# Reshaping a nanobody's interface with FliH

The target is the flagellar assembly protein FliH from Pandoraea apista, possibly one domain of it.

Target sequence: DVYKRQGYAAGHAEGYAAGQAAGKQEVDARAAQLADIAHGFGTAVNAIDREVSEPLLGLALDIARQALRQTLTIHPETLLPIVRELLSNDPLTGSPRLLLNPEDVALVETHVGAELRTAGWTVRADPTIERGGCKAEAASGEVDATVATRWQRVMAALGKDLPW

Starting nanobody: QVQLVESGGGLAKPGGSLRLSCVATGTLDNIYAKGWYRQAPGKDRELVAEITSEGNIKYADSVKGRFTISRDDAKNAVYLQMSDLKSEDTAVYYCNILRWEPVPGGGELQTYWGQGTRVTVSS

A model of the two together, with the target as the first chain:
């Protein structure tokens, strides 16, 4: 029967095409789900990495700040290389002045005082300068070598804004 | 504000002795330290000896054991007794005083120099 065979063949072709379309939609939906899972996994891994690294760096910087503050209390002589560096670099002219904490004056005068006088420097006691740091001022300009400024330079090099 | 007058320089032979004197006048409160510097021809000025108001004394290594710094607070004077003189001690010797001066917000350590006295050591 020709009409039966034609109807049977056409129904089989439509059923096959519909099954392929439905299977393709299911495969595409599963591929989209896998892509979403993979993206979410990547995002989560990156967030974990930052969430561990940032607190660990913060703790390390807090420890370093505390250790440095204690070191400056115990070893006030760590100021002396800083003062010598300012003297060696000759950008300051016109009555150069070294500003430092009153409690550091005797230390600096004992070890560097002759060098300061030979180079024509004046010493000023300034209680606003924290111990272990100094400033240099002259007609030609100024140099800030305070502890807070030196700390901020280290923080900037690490991409941080942790105050002294 | 502070004037310093050195004396006692002159000619000496190697192994000889000289005594330098420096008398201060003017505003003499708040003295931190007194000392002697020297400048040989063609060289930078260098510390010879310093005595603080608390009595701490510092000498240059080149003069230790040969030179003695002392002071007389009643006369506002500082002295340098030089013994066992050598040719390398030939220089102009300058008296020096460090005095605290008040400034807004703190103090400033001002340096005062004398005119210098020449010491020549020659054979």
């Amino acid at each position: 029967d020709v009409y039966k065979r034609q109807g049977y063949a056409a129904g089989h072709a439509e059923g096959y095409a519909a099954g392929q379309a439905a299977g393709k939609q299911e495969v595409d939906a599963r591929a989209a789900q896998l892509a979403d899972i993979a993206h979410g996994f990547g995002t989560a891994v990156n967030a974990i990495d930052r969430e561990v690294s940032e607190p660990l760096l913060g703790l390390a910087l807090d420890i370093a700040r505390q250790a440095l503050r204690q070191t400056l209390t115990i070893h006030p002589e760590t100021l002396l290389p800083i003062v010598r560096e300012l003297l060696s670099n000759d950008p300051l002219t016109g009555s150069p002045r070294l500003l430092l904490n009153p409690e550091d004056v005797a230390l600096v005068e004992t070890h560097v005082g002759a060098e300061l006088r030979t180079a024509g420097w004046t010493v000023r006691a300034d209680p606003t300068i924290e111990r272990g740091g100094c400033k240099a001022e002259a007609a030609s300009g100024e140099v800030d070598a305070t502890v807070a400024t030196r700390w901020q330079r280290v923080m900037a090099a690490l991409g941080k804004d942790l105050p002294w | 504000q502070v004037q310093l007058v050195e004396s006692g320089g002159g000619l000496a032979k190697p192994g000889g002795s000289l005594r330098l004197s420096c008398v201060a006048t003017g505003t003499l409160d708040n003295i931190y330290a007194k000392g002697w510097y020297r400048q040989a021809p063609g060289k930078d000025r260098e510390l010879v000896a310093e005595i603080t108001s608390e009595g701490n004394i510092k000498y240059a290594d080149s003069v230790k054991g040969r030179f003695t710094i002392s002071r007389d607070d009643a006369k506002n004077a500082v002295y340098l007794q030089m013994s066992d003189l050598k040719s390398e001690d030939t220089a102009v010797y300058y008296c020096n005083i460090l005095r605290w001066e008040p400034v807004p917000g703190g103090g400033e350590l001002q340096t005062y120099w004398g005119q210098g006295t020449r010491v020549t050591v020659s054979s």

Both chains are numbered sequentially, with no antibody numbering scheme. All structures and outcomes here are computed: plausible, but untested by experiment.

The nanobody's CDR3 runs along a target strand, where binder Gly107 and Leu109 make backbone hydrogen bonds with target Ala125 and Val123. Between them, binder Glu108 forms salt bridges with target Arg97 and Arg124. On a neighbouring helix, target Arg117 is surrounded by binder Tyr37, Glu50, Leu98 and Thr111. Each variant is compared with the parent, the best design so far.

## CDR3 across the helix and strand

The first variant puts aspartate in place of binder Leu98, phenylalanine in place of Gly106 and tyrosine in place of Gly107. The leucine rests against target Arg117, Gly106 grazes target Ala125, and Gly107 bonds to that alanine's backbone. Predicted affinity decreases sharply, and no reliable pose emerges. A lost nonpolar contact or a crowded loop could be responsible, but the replacements cannot be separated.

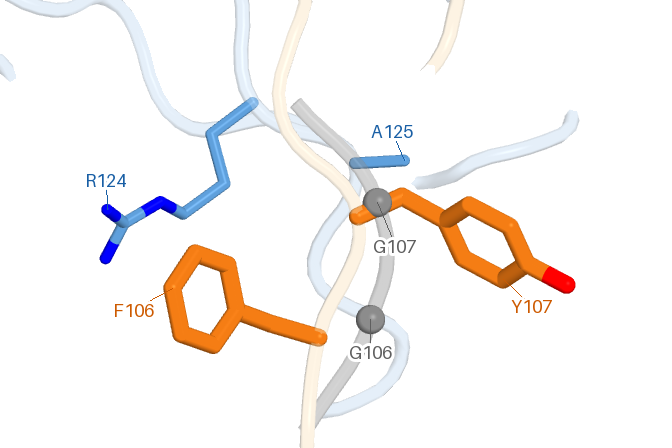
Phe106 and Tyr107 overlaid on the parent's pose near target Arg124 and Ala125, with old side chains gray, new ones orange and target residues blue. Here and below, any dashes link polar atoms that lie close in one sampled model; only those that persist from model to model count as bonds in the text.

Next comes phenylalanine in place of binder Trp100, which spans target Val105 and Ala125. The result is a large decrease in predicted affinity. Phenylalanine keeps Ala125 but loses Val105, suggesting that the smaller ring cannot bridge both nonpolar side chains.

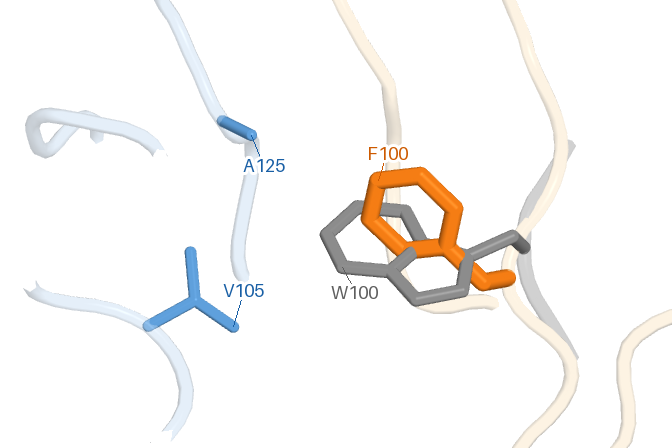
Phenylalanine in place of Trp100, with target Val105 and Ala125.

Binder Val103 lies against target Arg124. With tryptophan in its place, predicted affinity is about the same. The pose shifts and the new ring meets target Ile82 and Glu85, while binder Arg45 loses its hydrogen bond to target Thr118 and binder Trp100 leaves target Val105. Gains and losses may cancel, and the parent stays.

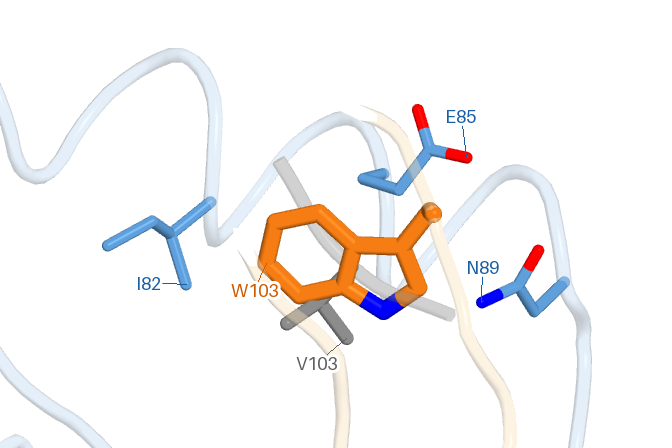
Tryptophan in place of Val103, with the old binder overlaid on the new pose, near target Ile82, Glu85 and Asn89.

Lysine in place of binder Leu98 changes one of the side chains touching target Arg117. Predicted affinity falls steeply, leaving no dependable pose. A positive charge beside arginine is probably a poor substitute for leucine, which can nestle against its hydrocarbon stem.

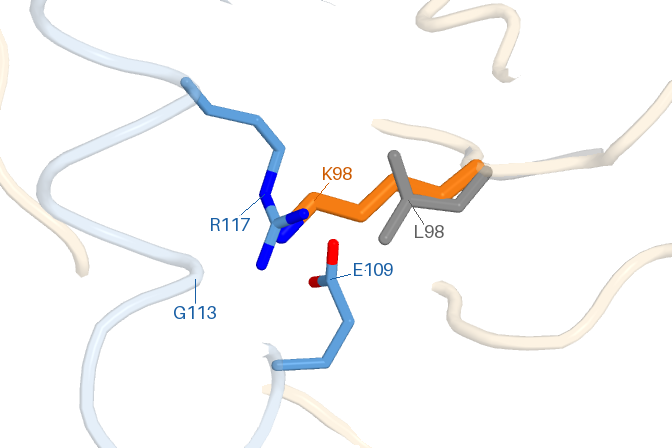
Lysine in place of Leu98, overlaid on the parent's pose near target Glu109, Gly113 and Arg117.

Another variant has tyrosine in place of binder Trp100, the link between target Val105 and Ala125. This greatly decreases predicted affinity, and the binding position becomes uncertain. Tyrosine shares phenylalanine's single ring, so tryptophan's broader surface seems to matter.

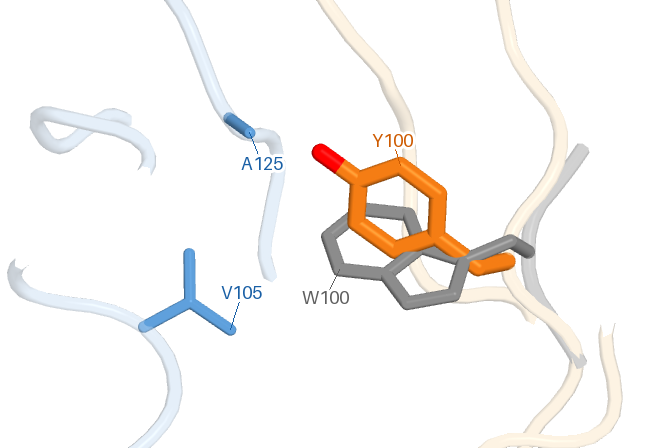
Tyrosine in place of Trp100, with target Val105 and Ala125.

Glycine in place of binder Leu98 removes the side chain that leans on target Arg117. Again predicted affinity drops far, with no trustworthy pose. Glycine adds no charge, so the common problem with replacements here is probably the loss of leucine's nonpolar packing.

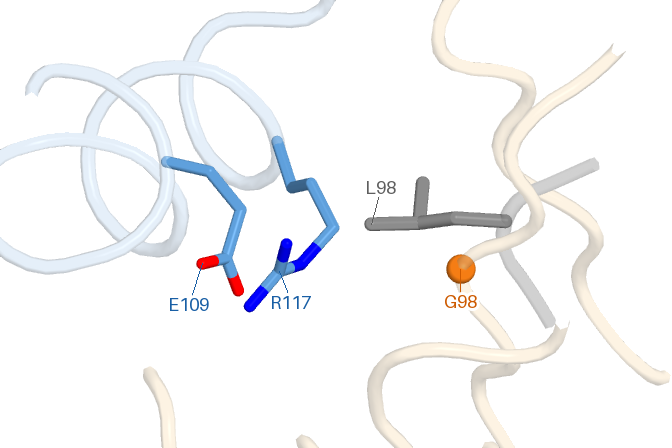
Glycine in place of Leu98, with target Glu109 and Arg117.

Serine then goes in place of binder Gly107, whose backbone pairs with target Ala125. Predicted affinity increases, and this variant becomes the parent. The backbone bond persists. Elsewhere, binder Trp113 comes against target Arg117, while binder Tyr37 loses its hydrogen bond to that arginine. Serine permits fewer backbone conformations than glycine and may help hold the loop in its binding shape.

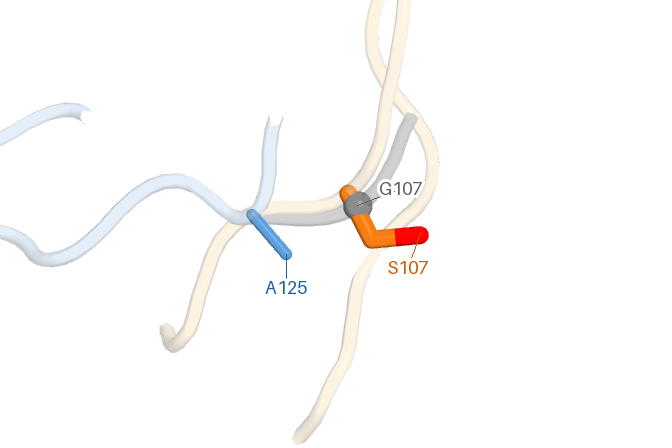
Serine in place of Gly107, beside target Ala125.

## Around the target helix

The next variant combines glutamine in place of binder Tyr32, histidine in place of Lys58 and tryptophan in place of Thr111. In the parent, the tyrosine touches target Glu109, the lysine hydrogen bonds to the backbone of target Thr110, and the threonine meets target Arg117. Predicted affinity decreases heavily, and no convincing pose is found. Lost helix contacts or tryptophan's bulk might explain it, but no single cause is isolated.

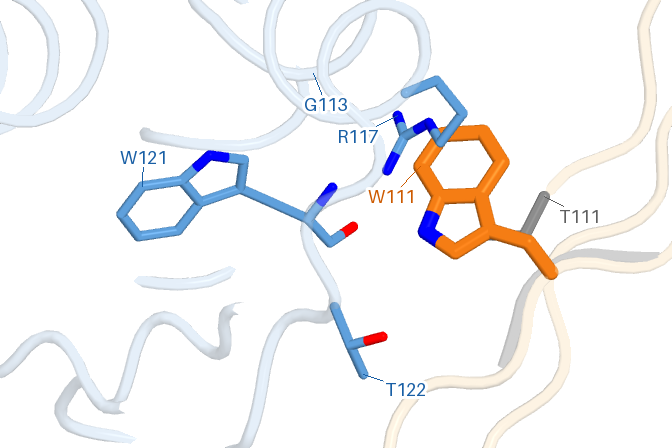
Tryptophan in place of Thr111, overlaid on the parent's pose near target Gly113, Arg117, Trp121 and Thr122.

Binder Glu54, in CDR2, has no lasting contact with the target. Glycine in its place produces a large decrease in predicted affinity. The glycine makes no steady contact either. Binder Tyr37 trades packing on target Arg117 for a hydrogen bond, and binder Glu108 gains a hydrogen bond to target Thr122 but stops packing against it and Arg124. The effect appears indirect, and the contacts do not establish its cause.

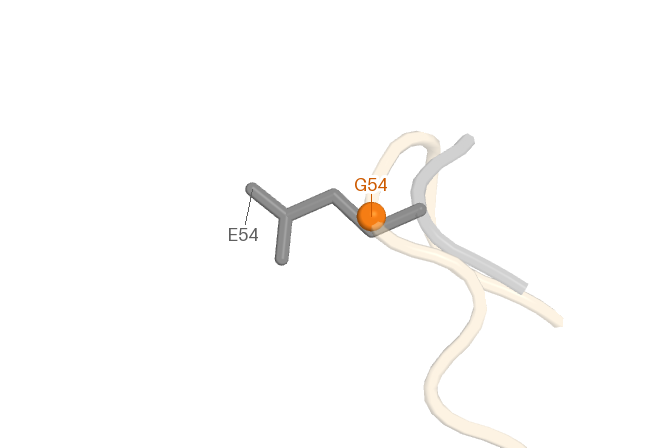
Glycine in place of Glu54, with no target residue near enough to draw.

## Along the target strand

With valine in place of binder Ser107, the backbone partner of target Ala125, predicted affinity is essentially unchanged. The backbone bond survives, suggesting that serine's hydroxyl is dispensable and that either residue can restrain the loop. The parent keeps serine.

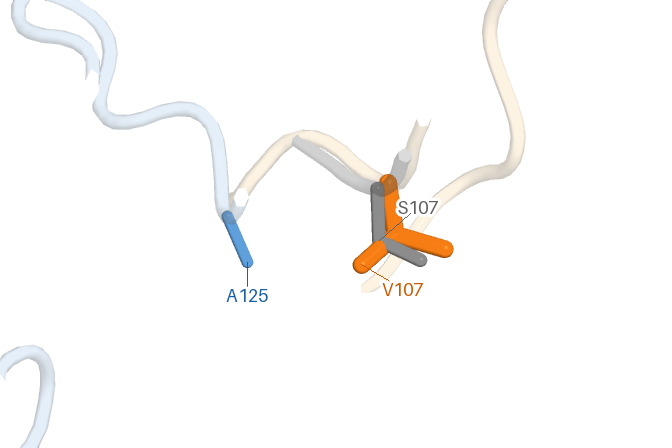
Valine in place of Ser107, beside target Ala125.

Binder Leu109 touches target Glu109 and Val123 and bonds to the latter's backbone. Valine in its place decreases predicted affinity markedly, and no credible pose remains. Both residues are nonpolar, but valine is shorter and branches nearer the backbone, so it probably fills the space between helix and strand less well.

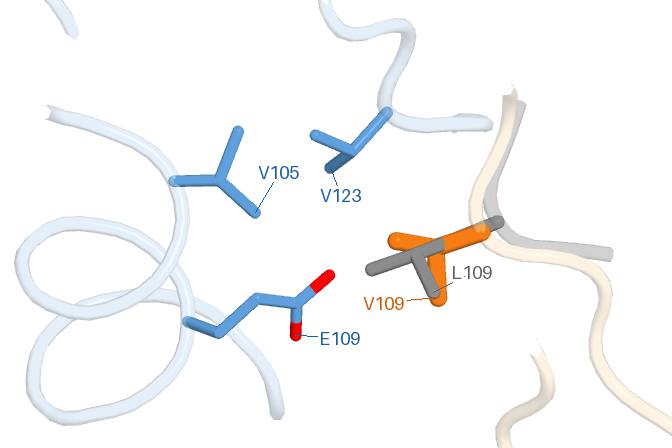
Valine in place of Leu109, with target Val105, Glu109 and Val123.

A further variant has tyrosine in place of binder Lys58, asparagine in place of Leu109 and alanine in place of Thr111. These positions contact target Thr110, the Glu109 and Val123 pair, and Arg117, respectively. Predicted affinity is far lower, with the pose unresolved. Polar asparagine may be ill suited to leucine's site, though the other replacements could contribute.

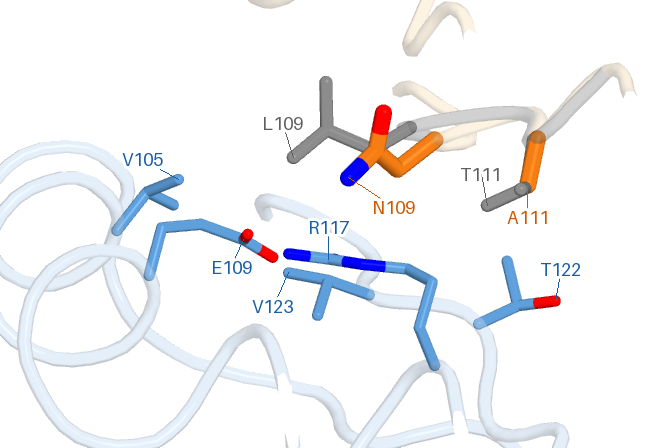
Asn109 and Ala111 overlaid on the parent's pose near target Val105, Glu109, Arg117, Thr122 and Val123.

Serine in place of binder Lys58 is next combined with alanine in place of Ser107 and valine in place of Leu109. The old residues hydrogen bond to the backbones of target Thr110, Ala125 and Val123, respectively. A steep decrease in predicted affinity follows, without a reliable pose. Valine at 109 had this effect alone, so little can be learned about the other two replacements.

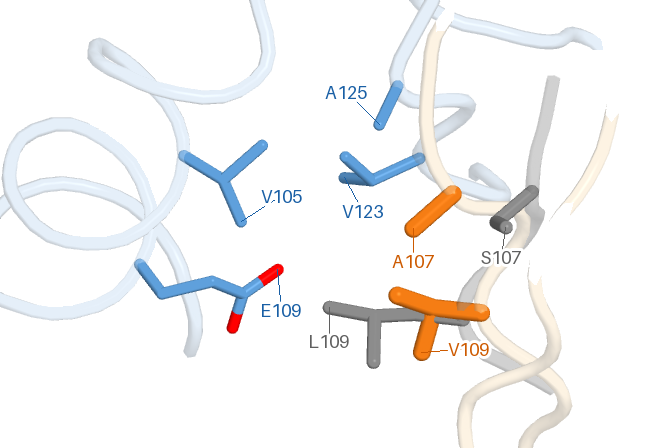
Val109 and Ala107 overlaid on the parent's pose near target Val105, Glu109, Val123 and Ala125.

Arginine in place of binder Leu109 puts a long, charged side chain at the contact with target Glu109 and Val123. Predicted affinity decreases greatly, and the model cannot settle on a pose. Arginine could in principle pair with the glutamate, but target Arg117 is also near. Taken together, the variants suggest that this site needs leucine's shape and nonpolar character.

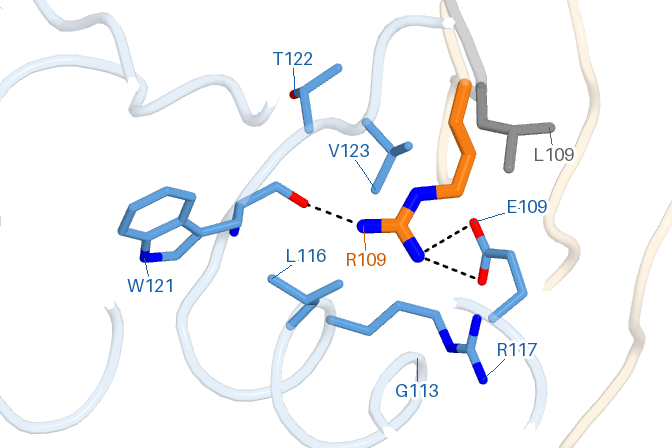
Arginine in place of Leu109, among target Glu109, Gly113, Leu116, Arg117, Trp121, Thr122 and Val123.

Another combination puts alanine in place of binder Gly106 and glutamine in place of both Ser107 and Thr111. In the parent, Gly106 only brushes target Ala125, Ser107 bonds to its backbone, and Thr111 rests on target Arg117. Predicted affinity increases, and all three replacements are kept. Ala106 now contacts target Arg124 and Asp126, and Gln107 preserves the backbone bond. Gln111 still touches Arg117 and adds a hydrogen bond to the backbone of target Trp121. These additions plausibly outweigh a new like-charge approach between binder Glu50 and target Glu109, although no replacement can be credited individually.

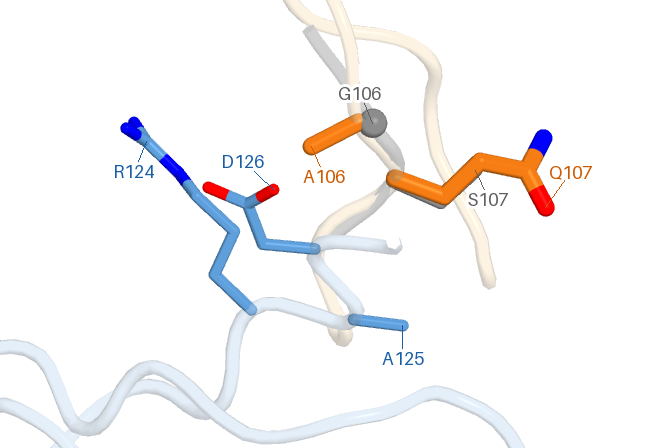
Alanine in place of Gly106 and glutamine in place of Ser107, with target Arg124, Ala125 and Asp126.

## The resulting interface

The best design overall carries Ala106, Gln107 and Gln111. Its predicted affinity is far higher than the starting nanobody's, and its interface is modelled with confidence.

Final sequence: QVQLVESGGGLAKPGGSLRLSCVATGTLDNIYAKGWYRQAPGKDRELVAEITSEGNIKYADSVKGRFTISRDDAKNAVYLQMSDLKSEDTAVYYCNILRWEPVPGAQELQQYWGQGTRVTVSS

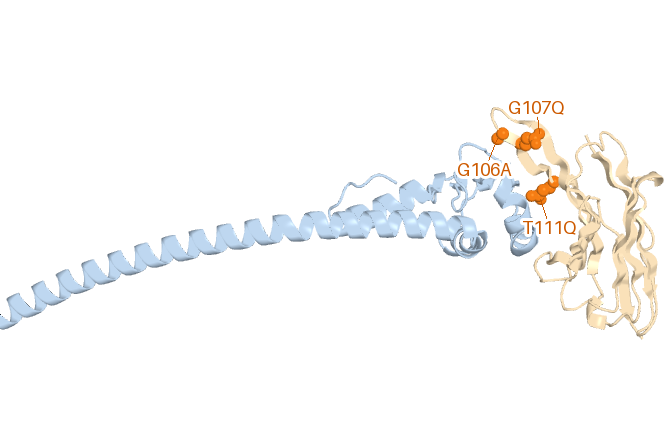
The final complex, with the target pale blue, the binder pale orange and the changed side chains as orange spheres.

Against this target, the predictions favor a CDR3 that pairs with the backbone of target Val123 and Ala125, supported by well-fitted nonpolar side chains. These are binder Leu98 against target Arg117, Trp100 across target Val105 and Ala125, and Leu109 between target Glu109 and Val123. Binder Glu108 retains its salt bridges to target Arg97 and Arg124, though it was never varied.

Binder position 107 accepts several side chains and fares better with serine than glycine. Alanine at 106 and glutamines at 107 and 111 are favored as a set, while tryptophan at 103 brings no net gain. The predictions argue against smaller rings at 100, shrinking or charging the leucines at 98 and 109, and glycine at 54, even though that position makes no steady contact with the target.